Substitutions in a minibinder against a DUF3168 protein

The target was a DUF3168 domain-containing protein from Rhodospirillaceae.

Target sequence: MSSAAVSALVLAQLDAAWTLTPVRRPNADFDPGGRPFVEVAFPGADVQRGAIGDASNPLWDEAGAFMCHVFVPANTGDAVARQLADALGDLFLRWDAPLGLTIWRRLASQEGARTVQGRPWYGVSFGLTYQFHTIG

Starting minibinder sequence: SRRAEREARRRLEEFRRAESAEEHRRRLRRALRAILRAQRAGEYDEAEEILFQAIEAALFGRFREVRSELMRELFRLLFELRREKREALEEAAQ

The two are predicted to dock like this:
């Protein structure tokens, strides 16, 4: 799983810069009110000691991916979902991220029907890959 | 090469359709051979591109219980490829 530092930075960028839809948070009440919405998940990462640094202050490298999920109401076509997915990807790809964090690339999307809270939706999902450097 | 990339793509499709976690791991290892071939040939950008295709396949694979392990292994290999590329460039600059 991605580190707490990375997940906090990603969620903070989403909170600061994403205004097009509500954001669903895990383990929280959520009612989209029939509107499109997005969420982010952190499926995995690896952490290694980097090539730079010394024994007292090693440099740590984290590399991983997080997933972006876009949901639109069923029977509204797929164009809005794809447009929102592109905007969400751009939000992270064009981000002047904090020192140590680099967003590398967007992976190809997967899309299809979803059921959310017992109602039909259409989803578009994609991954964003990253590197994160820390000392200590 | 384009032949290696097409072969890797085919193997990645096979691992996504695996019927068990054991089969999923075996098919992933077969797909990684194209990455290793590119790595041995010094084609680090090609190897990295195939590796990102493997990461995509792991994200959307059907066996969630092995996804985190697979992602860790794939990103470990990415670290190795980038380290080797850096070392090769430094040696060429000497």
């Amino acid at each position: 799983m991605s580190s707490a530092a990375v997940s906090a930075l990603v969620l903070a960028q989403l909170d600061a810069a994403w205004t097009l839809t509500p954001v669903r948070r895990p383990n929280a009440d959520f009612d989209p009110g029939g509107r499109p919405f997005v969420e982010v998940a952190f499926p995995g990462a690896d952490v290694q000691r980097g090539a730079i640094g010394d024994a007292s202050n090693p440099l740590w490298d984290e590399a991983g991916a997080f997933m972006c999920h876009v949901f639109v109401p069923a029977n509204t076509g797929d164009a809005v979902a794809r447009q929102l997915a592109d905007a969400l990807g751009d939000l992270f790809l064009r981000w002047d991220a904090p020192l140590g964090l680099t967003i590398w690339r967007r992976l190809a999307s997967q899309e299809g029907a979803r059921t959310v809270q017992g109602r039909p939706w259409y989803g578009v999902s994609f991954g964003l890959t990253y590197q994160f450097h820390t000392i200590g | 090469s384009r032949r290696a990339e097409r072969e890797a793509r085919r193997r990645l499709e096979e691992f996504r359709r695996a019927e068990s976690a054991e089969e999923h791991r075996r098919r992933l290892r077969r797909a990684l051979r194209a990455i290793l071939r590119a790595q041995r040939a010094g084609e680090y950008d090609e190897a990295e591109e195939i590796l990102f295709q493997a990461i995509e396949a792991a994200l959307f694979g059907r066996f969630r219980e092995v996804r985190s392990e697979l992602m860790r292994e794939l990103f470990r290999l990415l670290f190795e490829l980038r380290r080797e590329k850096r070392e090769a460039l430094e040696e060429a600059a000497q």

None of these binders was made or assayed, so every structure and binding effect is a prediction.

The first design made the substitutions A4L/F60Y/F79R in the binder. A4 had no stable contact with the target, F60 on helix 3 lay against target M67, Q110 and S125, and F79 on helix 4 covered target D46, Q48, D61, E62 and A63. The modelled interaction became much stronger, and this became the working design. R79 formed salt bridges with target D46 and D61 and a hydrogen bond with Q48, while binder R76 also paired with target D46. Y60 hydrogen-bonded to the target backbone at A108 and G127, and L4 found no lasting partner. Arginine probably suited the acidic patch better than a nonpolar ring, and tyrosine added a useful hydroxyl, though their contributions were not separated.

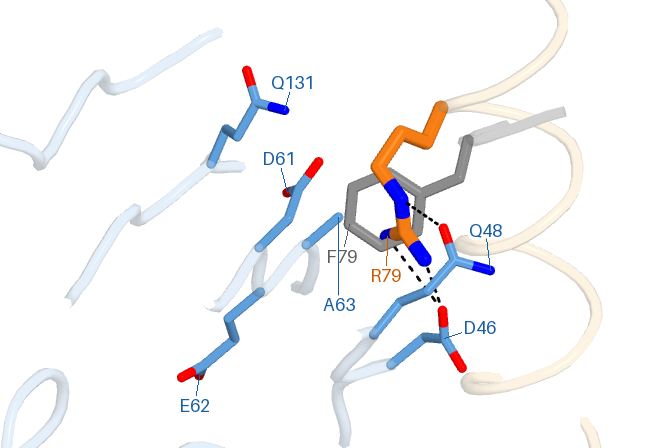
F79R is shown with the old side chain in gray, the new one in orange, and target residues including D46, Q48 and D61 in blue. In every panel, a dashed line is a polar contact in that particular model; the text follows the consensus of the predictions, so the two can differ.

In F52L/R67H, the binder's F52 had rested on target R105 and T129, and its R67 on target P43. The modelled interaction weakened sharply. The binder could not be placed reliably, leaving no contacts to interpret. Losing the broad ring at 52 may have mattered, but either substitution could have been responsible.

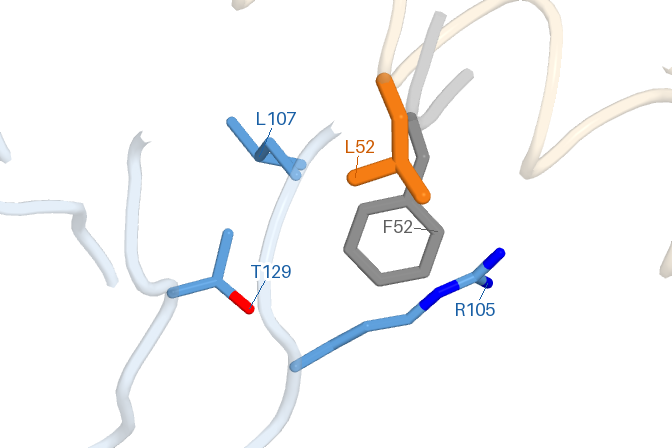
F52L is shown beside target R105, L107 and T129.

F75L changed a ring on helix 4 that lay across target A63, G64, A65 and T129. The result was a much weaker modelled interaction. Leucine touched target A45, A63 and G64 but missed A65 and T129, and binder M71 lost target G44. With so little bulk on the target's alanines and glycine, leucine probably left space unfilled in this setting.

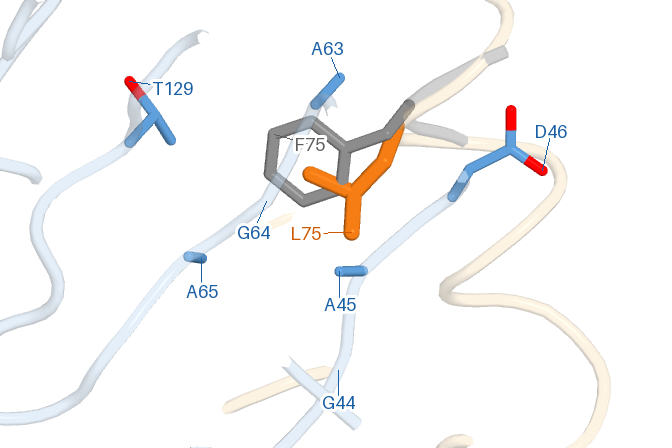
F75L is shown with target A45, A63, G64, A65 and T129.

R72K/L78F altered binder R72, which touched target D46, and binder L78, which touched target W104. The modelled interaction got weaker. K72 stayed against target D46, and F78 reached target A63 and T129 as well as W104. Meanwhile binder F75 exchanged target T129 for A45, suggesting that the new ring had displaced its neighbor.

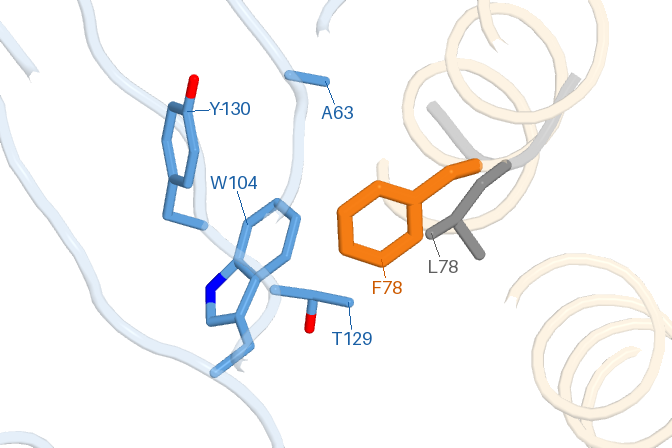
L78F is shown near target A63, W104 and T129.

The design I55N/R79H replaced binder I55, which only grazed target L107, and binder R79, the partner of target D46, Q48 and D61. A large drop in the modelled interaction followed, with no dependable placement of the binder. Histidine is shorter than arginine and mostly neutral, so it probably could not sustain the salt bridges, although the polar N55 may also have contributed.

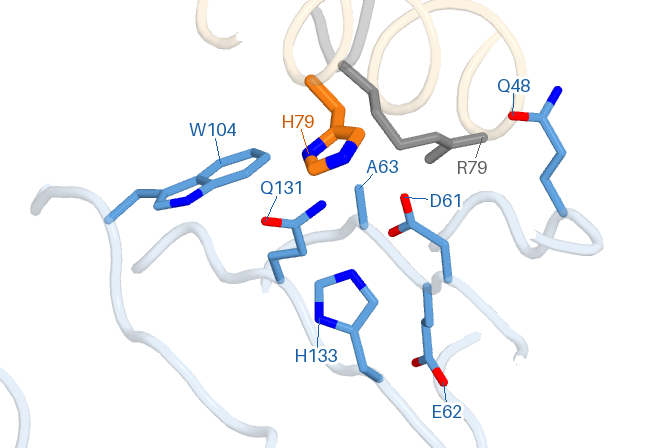
R79H, with the variant overlaid on the earlier design's pose, is shown near target Q48, D61 and E62.

Y60F/R79L changed the binder tyrosine that bonded to the backbone of target A108 and G127, along with the arginine paired with target D46 and D61. The modelled interaction was far weaker. F60 still lay against target M67 and Q110 but made no hydrogen bonds, and L79 touched only target Q48 and A63. Binder R76 also lost its salt bridge. Nonpolar contact seemed a poor replacement for these polar bonds taken together.

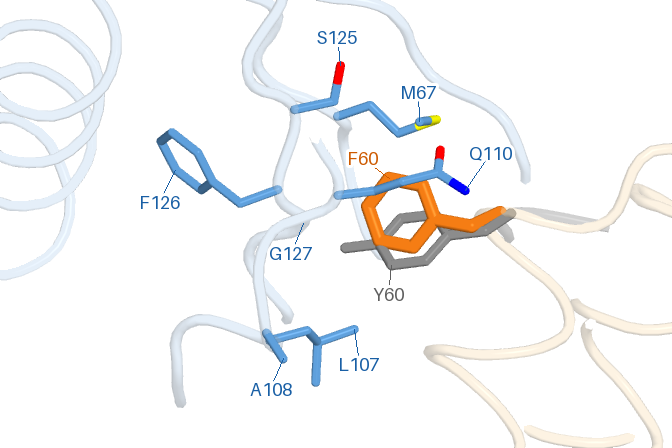
Y60F is shown among target M67, A108, Q110 and G127.

L78F was then tried alone, replacing the binder leucine beside target W104. It greatly weakened the modelled interaction. F78 again spread onto target A63 and T129, and binder F75 again lost target T129, consistent with competition between the rings. This time binder R76 also lost its salt bridge to target D46. The smaller loss with R72K/L78F suggested that K72 had softened the effect.

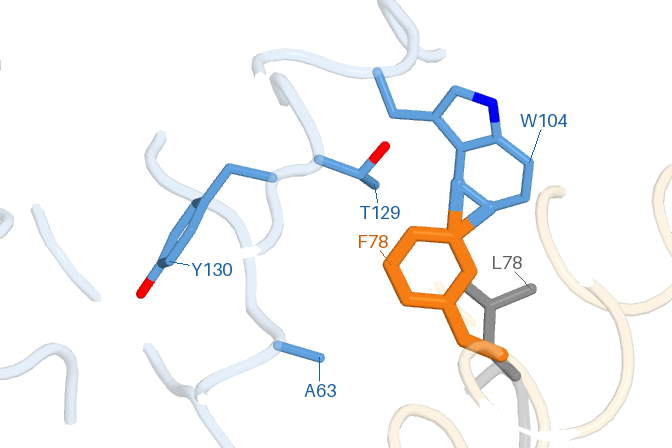
L78F is shown with target A63, W104, T129 and Y130.

F52Y added a hydroxyl to the helix 3 ring that met target R105 and T129. The modelled interaction strengthened, and Y52 joined the working design. Tyrosine kept both contacts and added target L107. It probably covered this partly polar surface more fully, since no new hydrogen bond appeared to explain the gain.

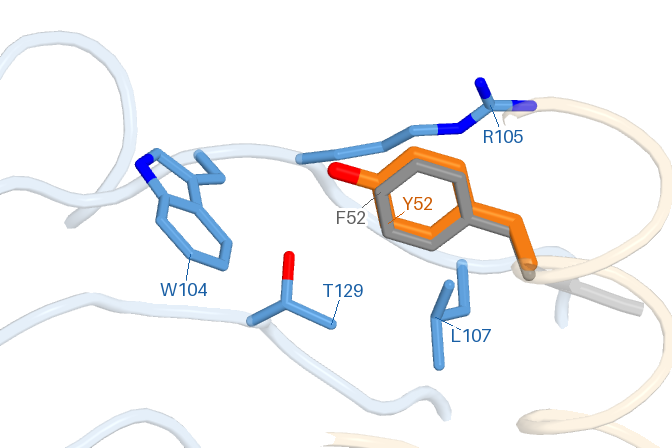
F52Y is shown against target W104, R105, L107 and T129.

With I55L, a binder side chain that brushed target L107 was exchanged for its isomer. The modelled interaction came out weaker. L55 made only faint contact with target L107 and T129, while binder Y52 and F75 both lost target T129. Moving the side chain's branch point may have unsettled those rings.

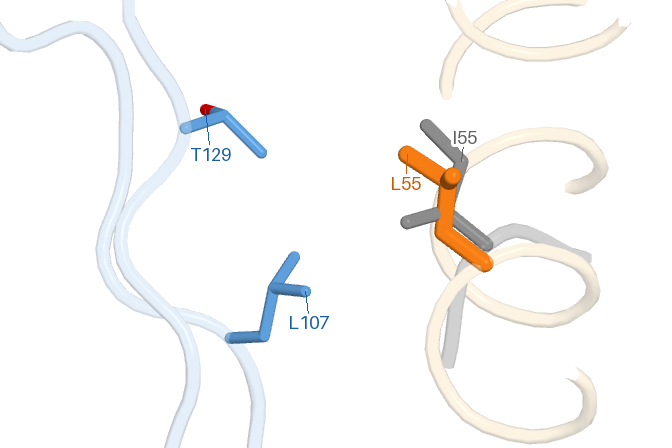
I55L is shown next to target L107 and T129.

R82E reversed the charge of a helix 4 residue lying against target W104. This made the modelled interaction much weaker. E82 still touched the tryptophan, and binder Y52 gained a hydrogen bond to target T129, but binder L59 lost target M67 and binder F75 lost target T129. A positive side chain probably suited the aromatic ring and the nearby acidic patch better.

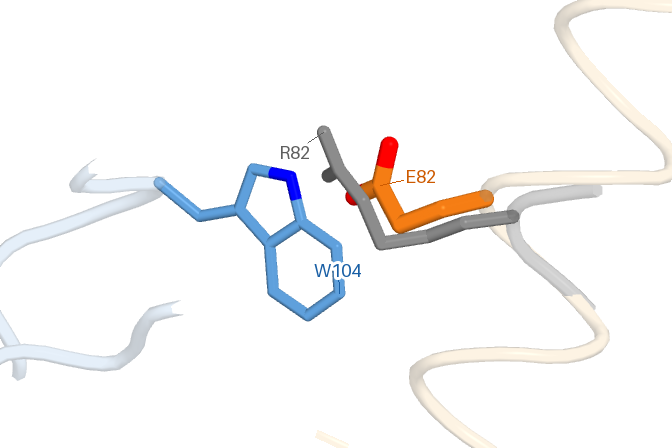
R82E is shown beside target W104.

Y60L/R67K/F75L involved binder Y60, bonded to the backbone of target A108 and G127, binder R67, just within reach of target P43, and binder F75, over target A63 to A65 and T129. The modelled interaction fell steeply. L60 retained only target Q110, K67 had no persistent contact, and L75 again missed target A65 and T129. Losing both rings and the tyrosine's hydrogen bonds was the likely cause.

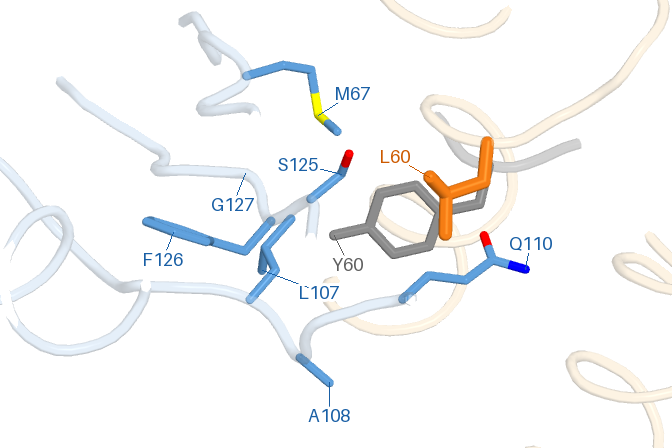
Y60L is shown with target M67, A108, Q110 and G127.

R72N/F75A/R82W changed helix 4 where it met target D46, the stretch around A63, and W104, respectively. The modelled interaction became far weaker. N72 bonded to the backbone of target M1 and A45, and W82 touched target W104, Y130 and Q131. However, A75 shifted to target A45 and D46, binder L78 left target W104, and binder R79 lost its salt bridge to target D61. The new outer contacts apparently could not offset the central losses.

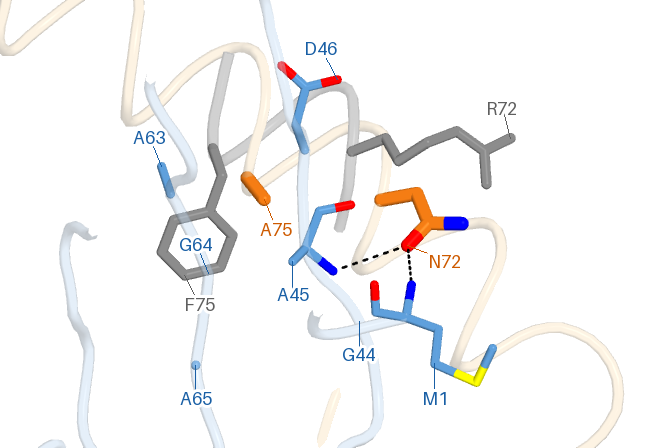
F75A and R72N are shown near target M1, A45, D46, A63 and A65.

In L59M/F75L, binder L59 had touched target P43 and M67, and binder F75 had covered target A63 to A65 and T129. The modelled interaction grew stronger, and both substitutions entered the working design. M59 kept the old contacts and extended to target L107 and G127. L75 sat on target A63 and G64, binder L78 picked up target T129, and binder R79 gained a bond to the backbone of target D61. Because F75L alone had done poorly in an earlier background, the long, flexible methionine probably compensated for it or complemented it. L59M was not tested alone.

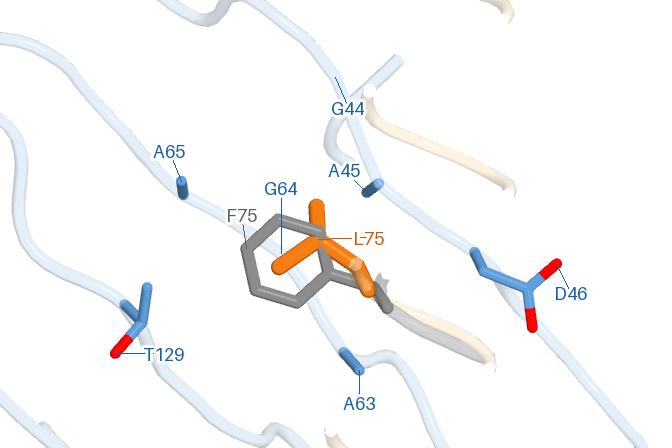
F75L is shown over target A63, G64, A65 and T129.

Y52D/E56V replaced binder Y52, on target R105, L107 and T129, and binder E56, which touched target L107 and bonded to the backbone of A108. The modelled interaction weakened. D52 and binder E48 formed salt bridges with target R105, but V56 touched only target L107, and binder Y60 traded its backbone bonds for one to target S125. The new charge pairs seemed insufficient to repay the lost ring and hydrogen bonds.

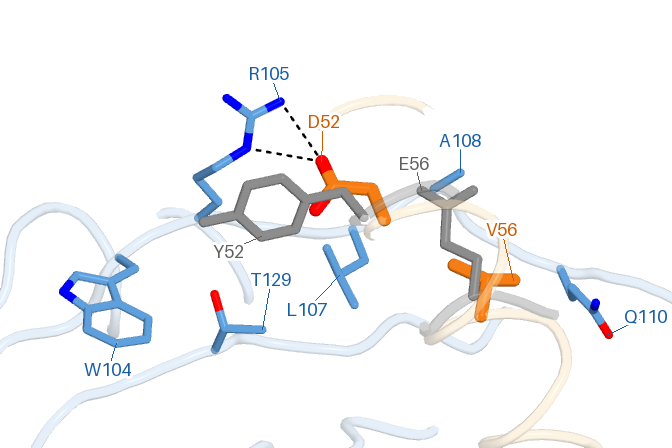
Y52D and E56V are shown with target R105, L107, A108 and T129.

Y52F/R79K exchanged the binder's ring on target R105, L107 and T129 and its positive residue at target D46, Q48 and D61. A much weaker modelled interaction resulted. F52 had the same partners as tyrosine. K79 kept the salt bridge to target D46 but lost the one to D61 and the hydrogen bond to Q48. Lysine's single amino group probably could not replace arginine's branched tip, though undoing F52Y may have added to the loss.

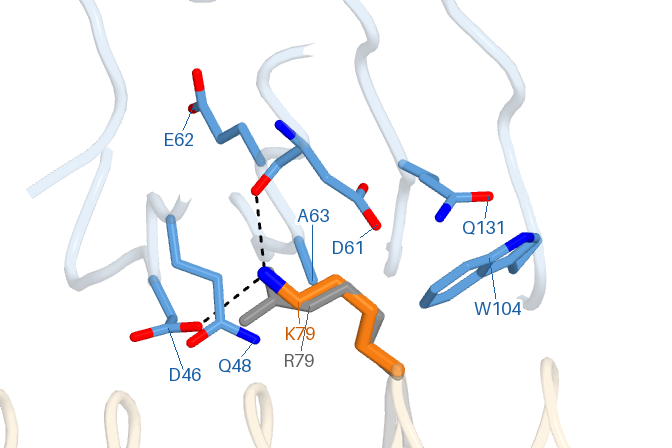
R79K is shown facing target D46, Q48 and D61.

Of the binder residues changed in L32E/Q53E/I55L, L32 and Q53 had no consistent target contact, and I55 skimmed target L107. The modelled interaction was weaker. Neither glutamate engaged the target, L55 lightly touched target L107 and T129, and binder M59 and R76 lost their contact with target P43 and salbridge with D46, respectively. I55L had been unfavorable alone, so it may have sufficed here.

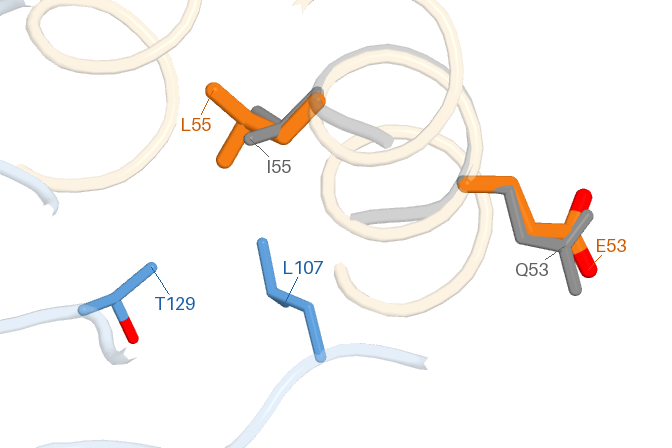
I55L and Q53E are shown near target L107 and T129.

E49Q/M59Q altered binder E49, salt-bridged to target R105, and binder M59, set among target P43, M67, L107 and G127. The modelled interaction weakened greatly, and no trustworthy bound arrangement emerged. Removing a charge pair and putting an amide into a nonpolar site were both plausible causes.

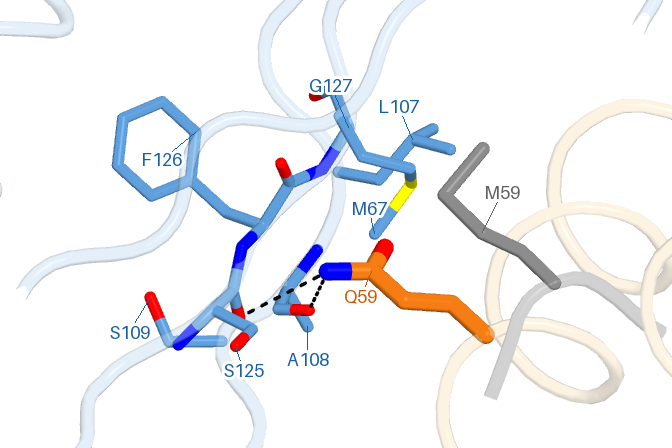
M59Q is shown among target M67, L107 and G127.

M59N/M71I/R76Y changed that same methionine, binder M71 on target P43, and binder R76, paired with target D46. Here the modelled interaction was much weaker, and the binder's position was too uncertain to assign contacts. A short, polar residue at 59 probably fitted poorly, but its effect could not be separated from the others.

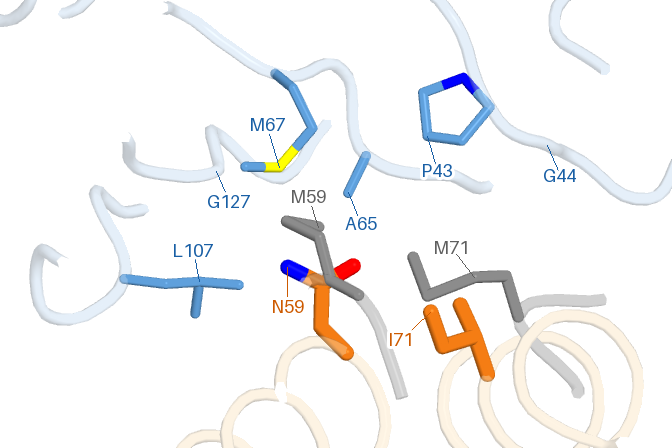
M59N and M71I are shown with target P43, G44, M67 and L107.

R30E reversed a charge on binder helix 2, at a position with no regular target contact. The modelled interaction was essentially unchanged, and the substitution was not kept. E30 likewise had no partner, which probably explained the indifference, although binder R79 no longer packed against target D61.

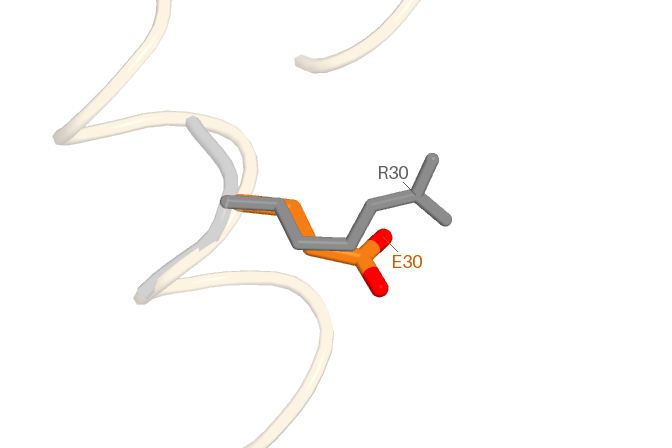
R30E is shown with no target residue close enough to draw.

The best design overall carried A4L/F52Y/L59M/F60Y/F75L/F79R. Its modelled interaction was much stronger than that of the starting design, and its interface was predicted with confidence.

Final minibinder sequence: SRRLEREARRRLEEFRRAESAEEHRRRLRRALRAILRAQRAGEYDEAEEILYQAIEAAMYGRFREVRSELMRELLRLLRELRREKREALEEAAQ

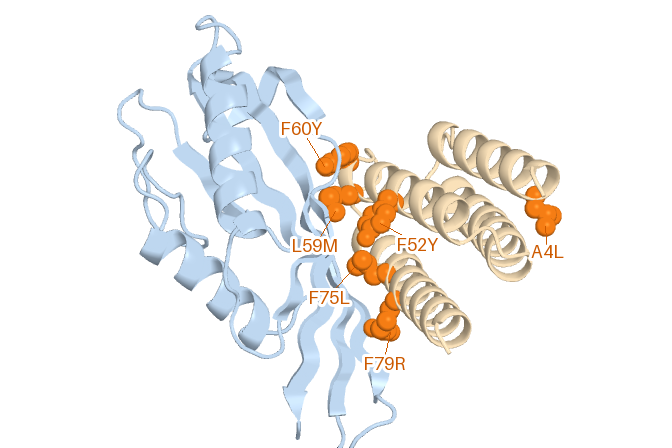
The whole final complex is shown with the target in pale blue, the binder in pale orange, and side chains that differ from the start as orange spheres.

The predictions favored an interface carried by binder helices 3 and 4. On helix 3, they favored tyrosine at 52 over target R105, L107 and T129, a flexible nonpolar residue at 59 against target M67 and L107, and tyrosine at 60 to bond with the target backbone. Binder E49 and E56 supplied polar links to target R105 and A108. On helix 4, they favored arginine at 79 for target D46, Q48 and D61, supported by binder R76 and R83, with leucine at 78 and arginine at 82 against target W104. Binder position 75 called for a sizable nonpolar side chain over target A63 and G64, with leucine favored only alongside M59.

The predictions went against phenylalanine at binder position 78, glutamate at 82 and leucine at 55, each tried alone. They also went against combinations that put a polar amide at 59, removed the tyrosine at 60, or replaced the arginine at 79, even with lysine.